# Designing a minibinder for the strand edges of a DOMON domain

How does a small protein grip a site built mostly of β-strands? Strand edges offer backbone hydrogen bonds, but a partner must line up with them while fitting its side chains among aromatic rings and charged groups. That is the problem posed by the DOMON domain of the Caenorhabditis elegans protein Y73F4A.2.

Target sequence: SDFEVYWRFANNSINMQFMNTDIKNNEWTGVGFGDDKNNFVGVFFMVSNNQVTVRTGSTTQHGPPTFTQSGTNTASVSTQALNYFPEDKTMSAVVQIPIQFNGRSLQSCQKWRFVKSG

Starting binder, 71 residues: MLTREEKLLEFIAENPDALRIETDDGEVEYDIDLEYIRVRTDGNEVVVEVSVEFFAKFFALLDELDAEEAA

Modelled complex:
């Protein structure tokens, strides 16, 4: 998988441009935060009907993410752009992720997990 | 007097563990000219240790150097 991820830190947020160039319809990709591969939180991009949506949530093990209570809630994450190009198998997103994210404080030397289904 | 590139490379060299890949099949690179970090993998997951403190300082240095060049 090709993750092309550009980020900057500003205003207590991570400003991120996230792109995956190997994502098919009915797959998901994203970025997670946490030292435990079986319990991390993240921002996930779901492709369905050749459209991409963004959700926040957590995951355990290698399964699909467990979404925040509303299922489509992107609370605390700002999405400025979200695109999917099915012919190129490419999605792109511009998001702002607060360092105080989903009840968790992101700290220096955190593990970031760039993930894709499949 | 150091050039912009020399200042950036020196700062990166002084902080070698600020961005470290933990998976066998991942790679990460700095793209100084585009002010971003790129992550690639042949697998489905890359785990990267990221020093938030380092990158806050790095991007502050970029902003400072940009202001000097615009002056």
């Amino acid at each position: 998988s090709d993750f092309e991820v550009y980020w900057r830190f500003a205003n207590n947020s991570i400003n991120m441009q996230f792109m995956n160039t190997d994502i098919k319809n009915n797959e998901w990709t994203g970025v997670g935060f946490g030292d435990d591969k079986n319990n991390f939180v993240g921002v996930f991009f779901m492709v369905s009907n050749n459209q991409v949506t963004v959700r926040t949530g957590s995951t355990t093990q290698h399964g699909p993410p467990t979404f925040t209570q509303s299922g489509t809630n992107t609370a605390s994450v700002s999405t400025q752009a979200l695109n999917y190009f099915p012919e190129d198998k490419t999605m792109s997103a511009v998001v702002q992720i607060p360092i105080q994210f989903n009840g968790r404080s992101l700290q220096s030397c955190q593990k970031w997990r760039f993930v894709k289904s499949g | 007097m150091l050039t912009r590139e020399e200042k950036l490379l020196e700062f990166i060299a002084e902080n070698p563990d600020a961005l470290r890949i933990e998976t066998d099949d991942g790679e990460v690179e700095y793209d100084i000219d585009l002010e971003y970090i790129r992550v690639r993998t042949d697998g489905n997951e890359v785990v990267v240790e990221v020093s938030v403190e380092f990158f806050a300082k790095f991007f502050a240095l970029l902003d400072e150097l940009d202001a000097e060049e615009a002056a």

All structures and outcomes here are computed, and none has been confirmed by experiment.

At the start, binder strand 3 lies along the target's N-terminal strand, strand 4 pairs with the backbone of target Q110, W112 and F114, and helix 2 rests against target W7 and F9. Each design makes substitutions in the running best, initially this starting binder, and is compared with it.

## Strands 3 and 4 and the start of helix 2

Should we prioritize L19->V, V50->P and V52->I when choosing binders to make? No, predicted binding falls, and we keep the starting binder. There, V50 bonds to the backbone of target Q110, V52 touches target F9 and Q107, and L19 grazes target W7. The variant cannot be placed reliably, so its contacts are unknown. Proline lacks an amide hydrogen and may disrupt the pairing, but its effect is not isolated.

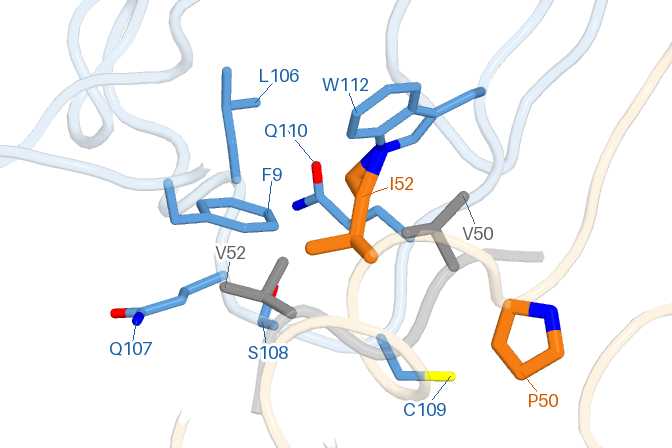
V52->I and V50->P near target F9, Q107, Q110 and W112, with old side chains gray, new ones orange and target residues blue. These views use one predicted model apiece and draw its polar contacts as dashes; only those that persist from model to model count as bonds in the text.

Do Y36->Q, I37->A and S51->D make a weaker binder? No, predicted binding is about the same, and they are not kept. Q36 still touches target Y6, A37 adds a backbone bond to target W7, and D51 gives up a faint contact with target C109. Elsewhere, salt bridges to target R8 and K111 disappear, so gains and losses may cancel.

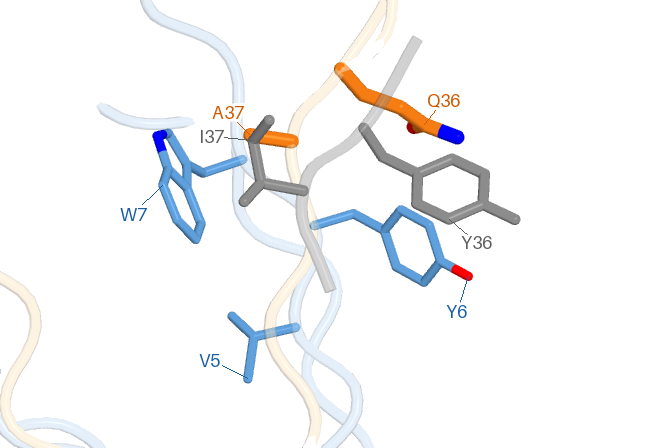
I37->A and Y36->Q beside target V5, Y6 and W7.

What should we expect from V39->I, E49->Q and S51->D? Predicted binding improves, and this becomes the running best. I39 stays against target F114 and bonds to the backbone of target F3. Position 49 moves from target K111 to C109, which D51 also meets. Isoleucine adds nonpolar bulk while keeping the β-branching that suits a strand, a plausible benefit, though the credit belongs to the set.

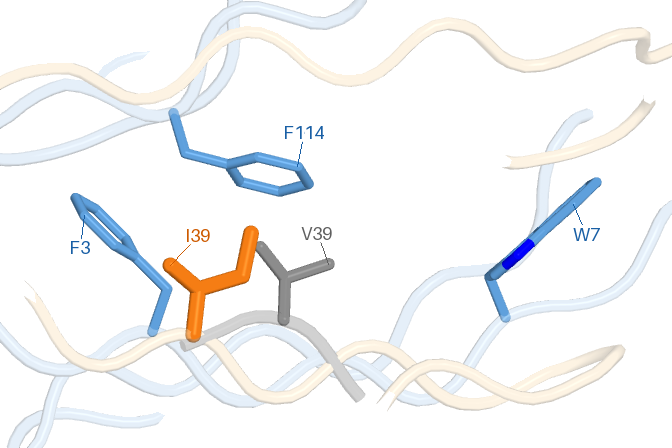
V39->I among target F3, W7 and F114.

Do Y36->F and V46->A deserve priority? No, modelled binding falls, and the pair is dropped. F36 keeps contact with target Y6 and adds E4, while A46 retains valine's backbone bond to target F114. These local contacts do not explain the decline, although hydrogen bonds to target H62 and Q107 vanish elsewhere.

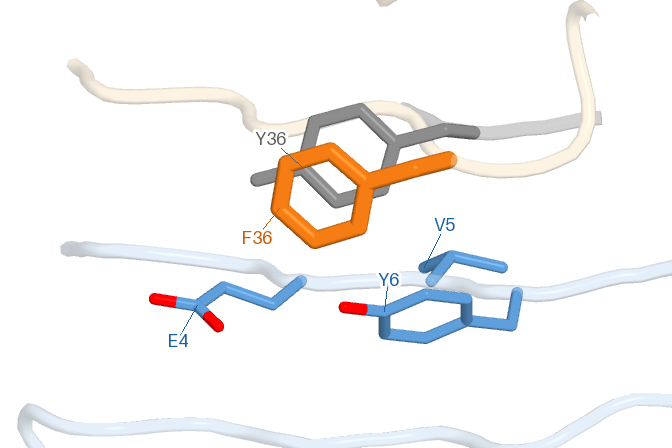
Y36->F beside target E4, V5 and Y6.

Do I37->A and V52->L weaken the binder? No, it is predicted to be stronger, and both carry forward. V52 touches target F9, L106 and Q107; the longer leucine trades L106 for target W7, I14 and W112, suggesting that it fills this hydrophobic pocket more fully. Meanwhile, position 37 shifts its backbone bond from target V5 to W7, so either substitution may contribute.

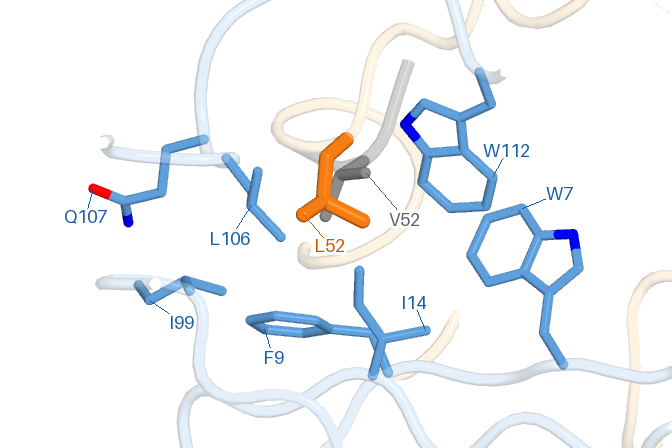
V52->L amid target W7, F9, I14, L106, Q107 and W112.

## The strand positions facing target Y6, W7 and W112

How are E45->G, V46->A and V50->I expected to compare with the running best? Predicted binding is probably impaired, and none is kept. G45 bonds to the backbone of target F114, which glutamate only brushes, and A46 keeps its own bond there. I50, like valine, meets target W7 and W112 and pairs with Q110. Glycine and alanine favor strands less than the residues they replace, which may loosen strand 4.

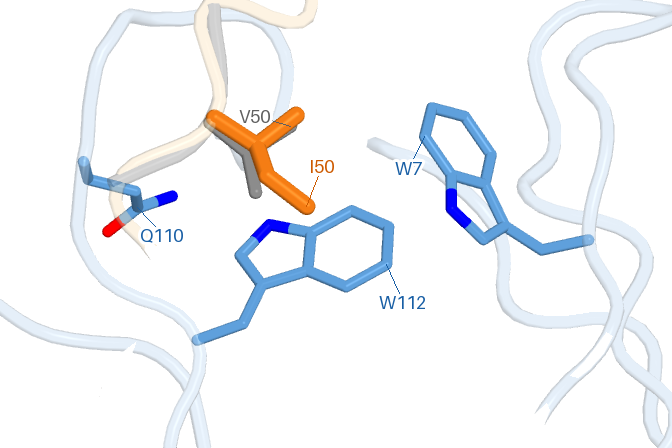
V50->I beside target W7, Q110 and W112.

Is there reason to prioritize D42->T and V50->I? Not particularly; computed binding is essentially unchanged, and the running best stands. T42 makes a backbone hydrogen bond to target K116, which aspartate hardly reaches, while I50 repeats valine's contacts. Elsewhere, a salt bridge to target R8 appears as one to target E4 goes, perhaps an even trade.

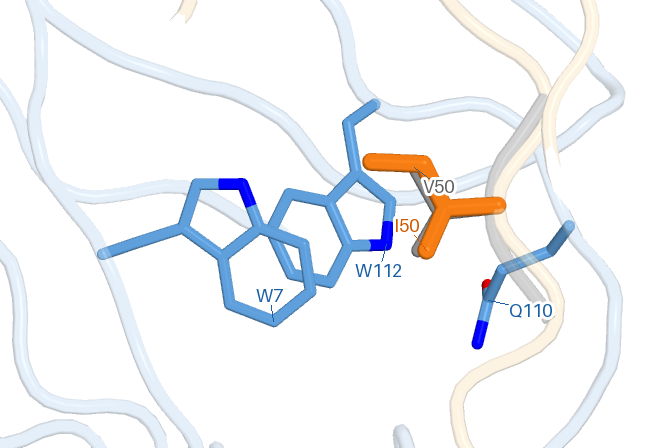
V50->I with target W7, Q110 and W112 around it.

Do Y36->Q and V50->I give a weaker binder? Probably yes, by prediction, so they are set aside. Y36 lies across target Y6, W7 and R8 and hydrogen bonds to target Q17, whereas glutamine reaches only Y6. Position 50 keeps its partners. Losing the ring's broad surface may cost something in this particular binder.

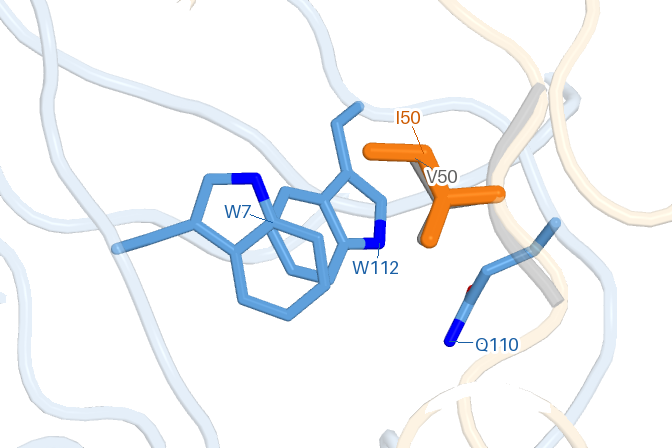
V50->I next to target W7, Q110 and W112.

What is the expected outcome of L19->F and Y36->Q? Modelled binding is probably impaired, and the running best stays. Neither leucine nor phenylalanine at 19 holds a lasting contact with the target, and Q36 again retains only target Y6. Suspicion falls on the narrower contact at 36, but neither this design nor the previous one tests it alone.

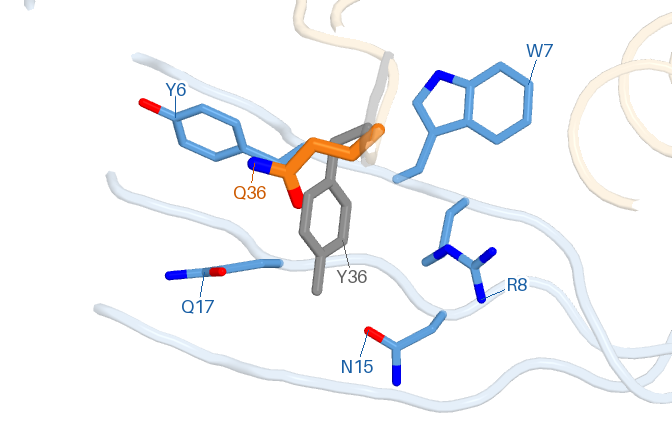
Y36->Q near target Y6, W7, R8 and Q17.

Should we prioritize L19->F, T41->I, V46->A and V50->I? Yes, though predicted binding rises only slightly; all four carry forward. I41 keeps threonine's contacts with target F3, adds a backbone bond to target D2 and reaches target F114. The other substituted positions show no change in contacts. A nonpolar side chain between phenylalanine rings is an attractive explanation, although it is not isolated here.

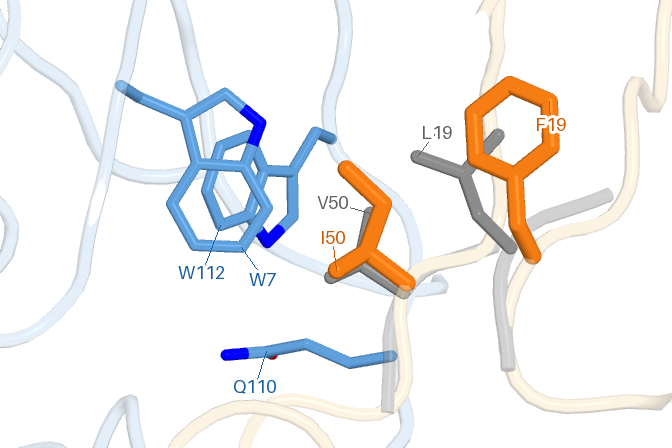
V50->I and L19->F, shown with target W7, Q110 and W112.

Does Y36->Q alone weaken this binder? No, it is predicted to bind more strongly, and Q36 joins the running best. Glutamine keeps target Y6 and W7 and loses R8, so the contacts do not explain the gain. Earlier combinations containing it come out level or probably worse, which suggests that its effect depends on the surrounding sequence.

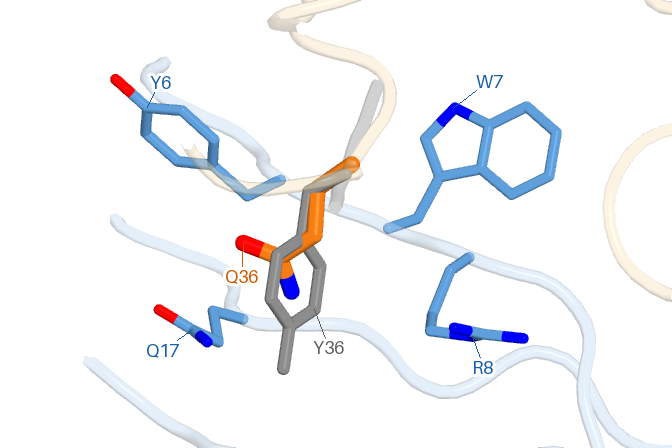
Y36->Q beside target Y6, W7, R8 and Q17.

What should we expect on reversing an earlier substitution with I50->V? Predicted binding is comparable, and I50 stays. Both residues touch target W7 and W112 and pair with the backbone of Q110. Either β-branched side chain seems sufficient, with the extra carbon adding little.

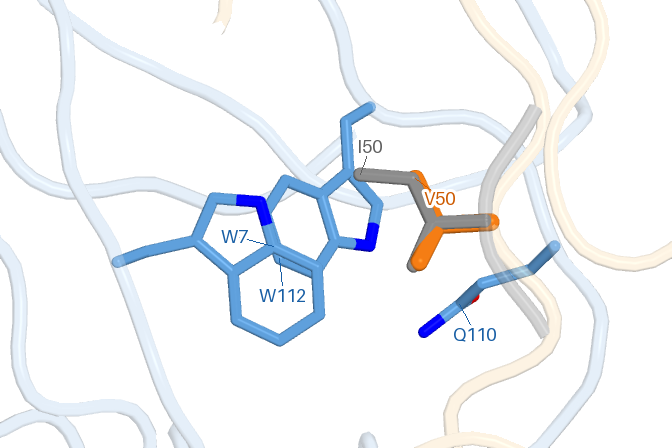
I50->V against target W7, Q110 and W112.

## Strand 3, helix 2 and the target's aromatic rings

Are Q36->H, I39->M and I41->V worth prioritizing? No, predicted binding falls sharply, and they are discarded. H36 exchanges target Y6 for R8, M39 loses target W7, and V41 loses target F114 and the backbone bond to D2. Flexible methionine and shorter valine may fit the rings less snugly than the isoleucines do, though histidine could share the blame.

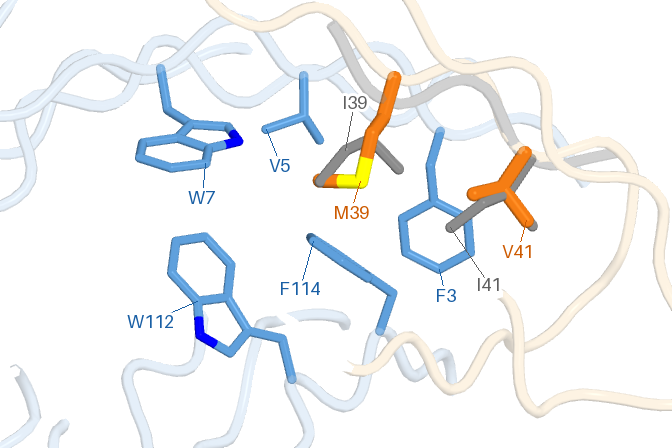
I39->M and I41->V among target F3, V5, W7 and F114.

Do A37->I, I41->T, Q49->E and L52->A make a weaker binder? Yes, far weaker in the prediction, and none carries forward. The binder shifts on the target. A52 keeps none of leucine's pocket contacts, T41 loses target F3 and F114, E49 leaves target C109, and I37 pairs with target V5 instead of W7. Removing nonpolar bulk at both 41 and 52 plausibly lets the strands slip.

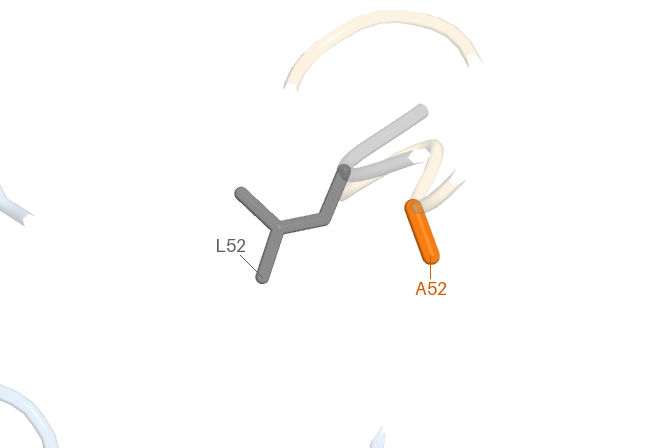
L52->A, with the old binder laid onto the new pose and no target residue near enough to draw.

How should I41->T and L52->V fare against the running best? Computed binding is greatly impaired, so both are dropped. T41 holds target F3 but loses F114 and D2. V52 retains target F9 and Q107 but loses W7, I14, L106 and the backbone bond to S108. This supports the importance of I41 and L52 as a pair, without telling us which matters more.

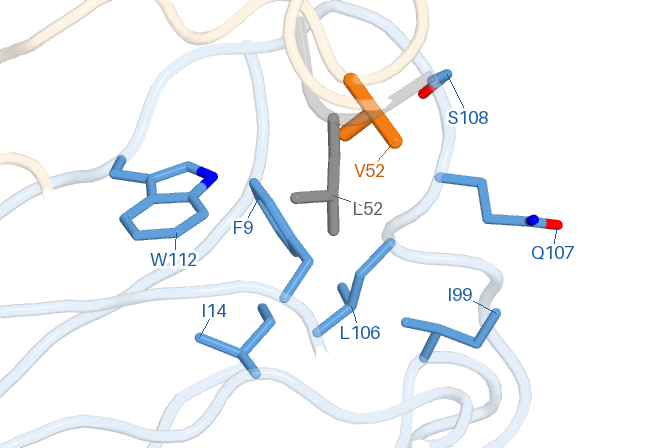
L52->V near target F9, I14, L106, Q107 and S108.

Should V28->I, I32->F, A37->P and R40->V be a priority? No, predicted binding drops steeply, and the running best stands. Positions 28 and 32 have no stable target contact before or after, 40 stays marginal, and P37 is still modelled with a backbone bond to target W7. These contacts explain little. Proline may strain strand 3, or the larger strand 2 residues may disturb the binder's fold.

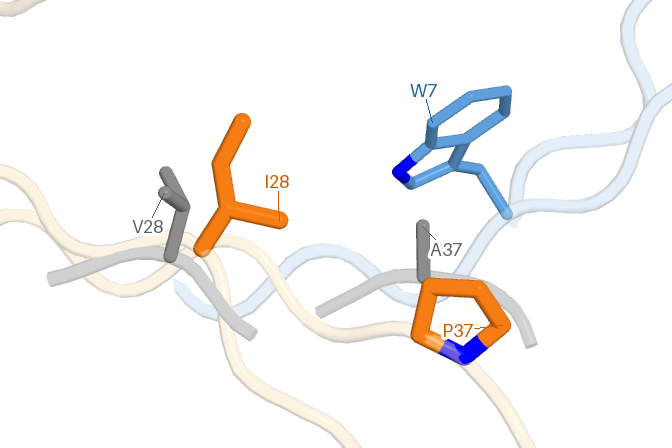
A37->P and V28->I, shown with target W7.

Do Q36->F and A37->I weaken binding? No, it is predicted to strengthen, and both are kept. F36 adds target R8 to glutamine's contacts with Y6 and W7, while I37 preserves alanine's contact and backbone bond with target W7. More nonpolar surface and a better strand-forming residue may help together. A ring at 36 is not a sufficient explanation, given that glutamine outperforms tyrosine when tested alone.

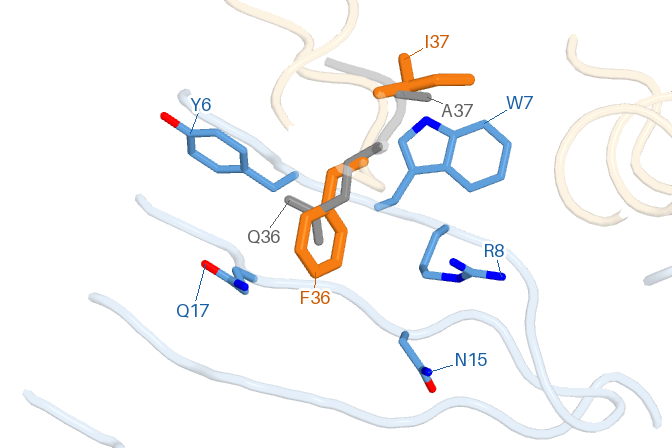
Q36->F and A37->I beside target Y6, W7, R8 and Q17.

What do we expect from F59->W? Predicted binding is impaired, and F59 stays. Both rings lie against target W7, R8 and F9, but with tryptophan, binder D33 loses target Y6 and binder R38 loses its salt bridge to target E4, while other contacts form. The bulkier ring may nudge the interface into a poorer fit.

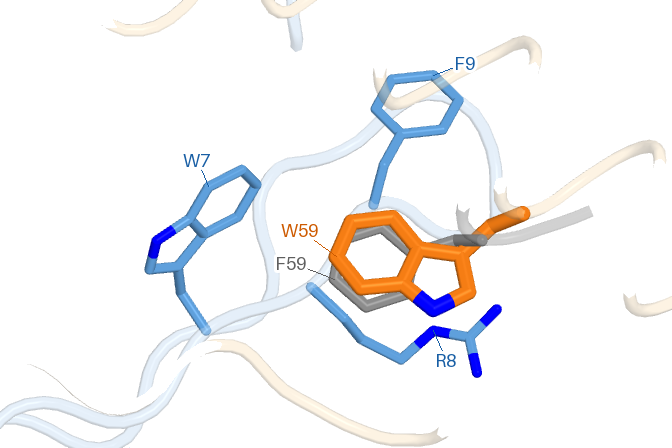
F59->W against target W7, R8 and F9.

## The whole interface

The overall best is the design that introduces Q36->F and A37->I. It is predicted to bind far better than the start, with a confidently modelled interface. Its net substitutions are L19->F, Y36->F, V39->I, T41->I, V46->A, E49->Q, V50->I, S51->D and V52->L.

Final sequence: MLTREEKLLEFIAENPDAFRIETDDGEVEYDIDLEFIRIRIDGNEAVVQIDLEFFAKFFALLDELDAEEAA

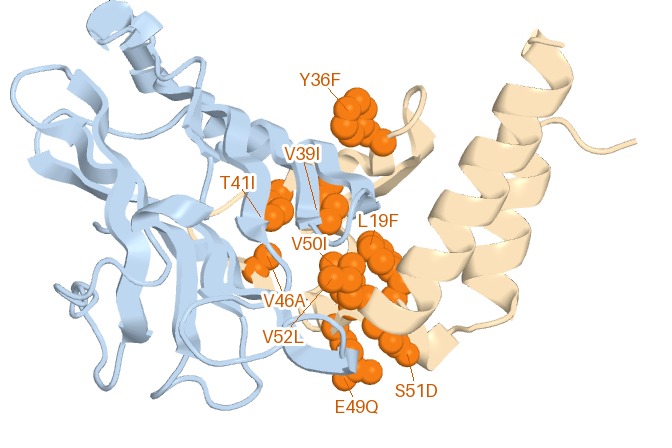
The final complex, with the target pale blue, the binder pale orange and side chains that differ from the start as orange spheres.

So what does this target want? The predictions favor backbone pairing along both edges: binder 37, 39 and 41 with the target's N-terminal strand, and binder 46, 48 and 50 with target F114, W112 and Q110. Between those edges, they favor nonpolar side chains that reach the target's rings: isoleucine at 39 and 41, leucine at 52, either valine or isoleucine at 50, and phenylalanine rather than tryptophan at 59. Binder positions 36 and 37 depend on context, with phenylalanine and isoleucine the preferred pair here.

The predictions disfavor shrinking binder 41 and 52 together. They also suggest caution with methionine at 39 and with proline or glycine in the pairing strands, although these appear only alongside other substitutions.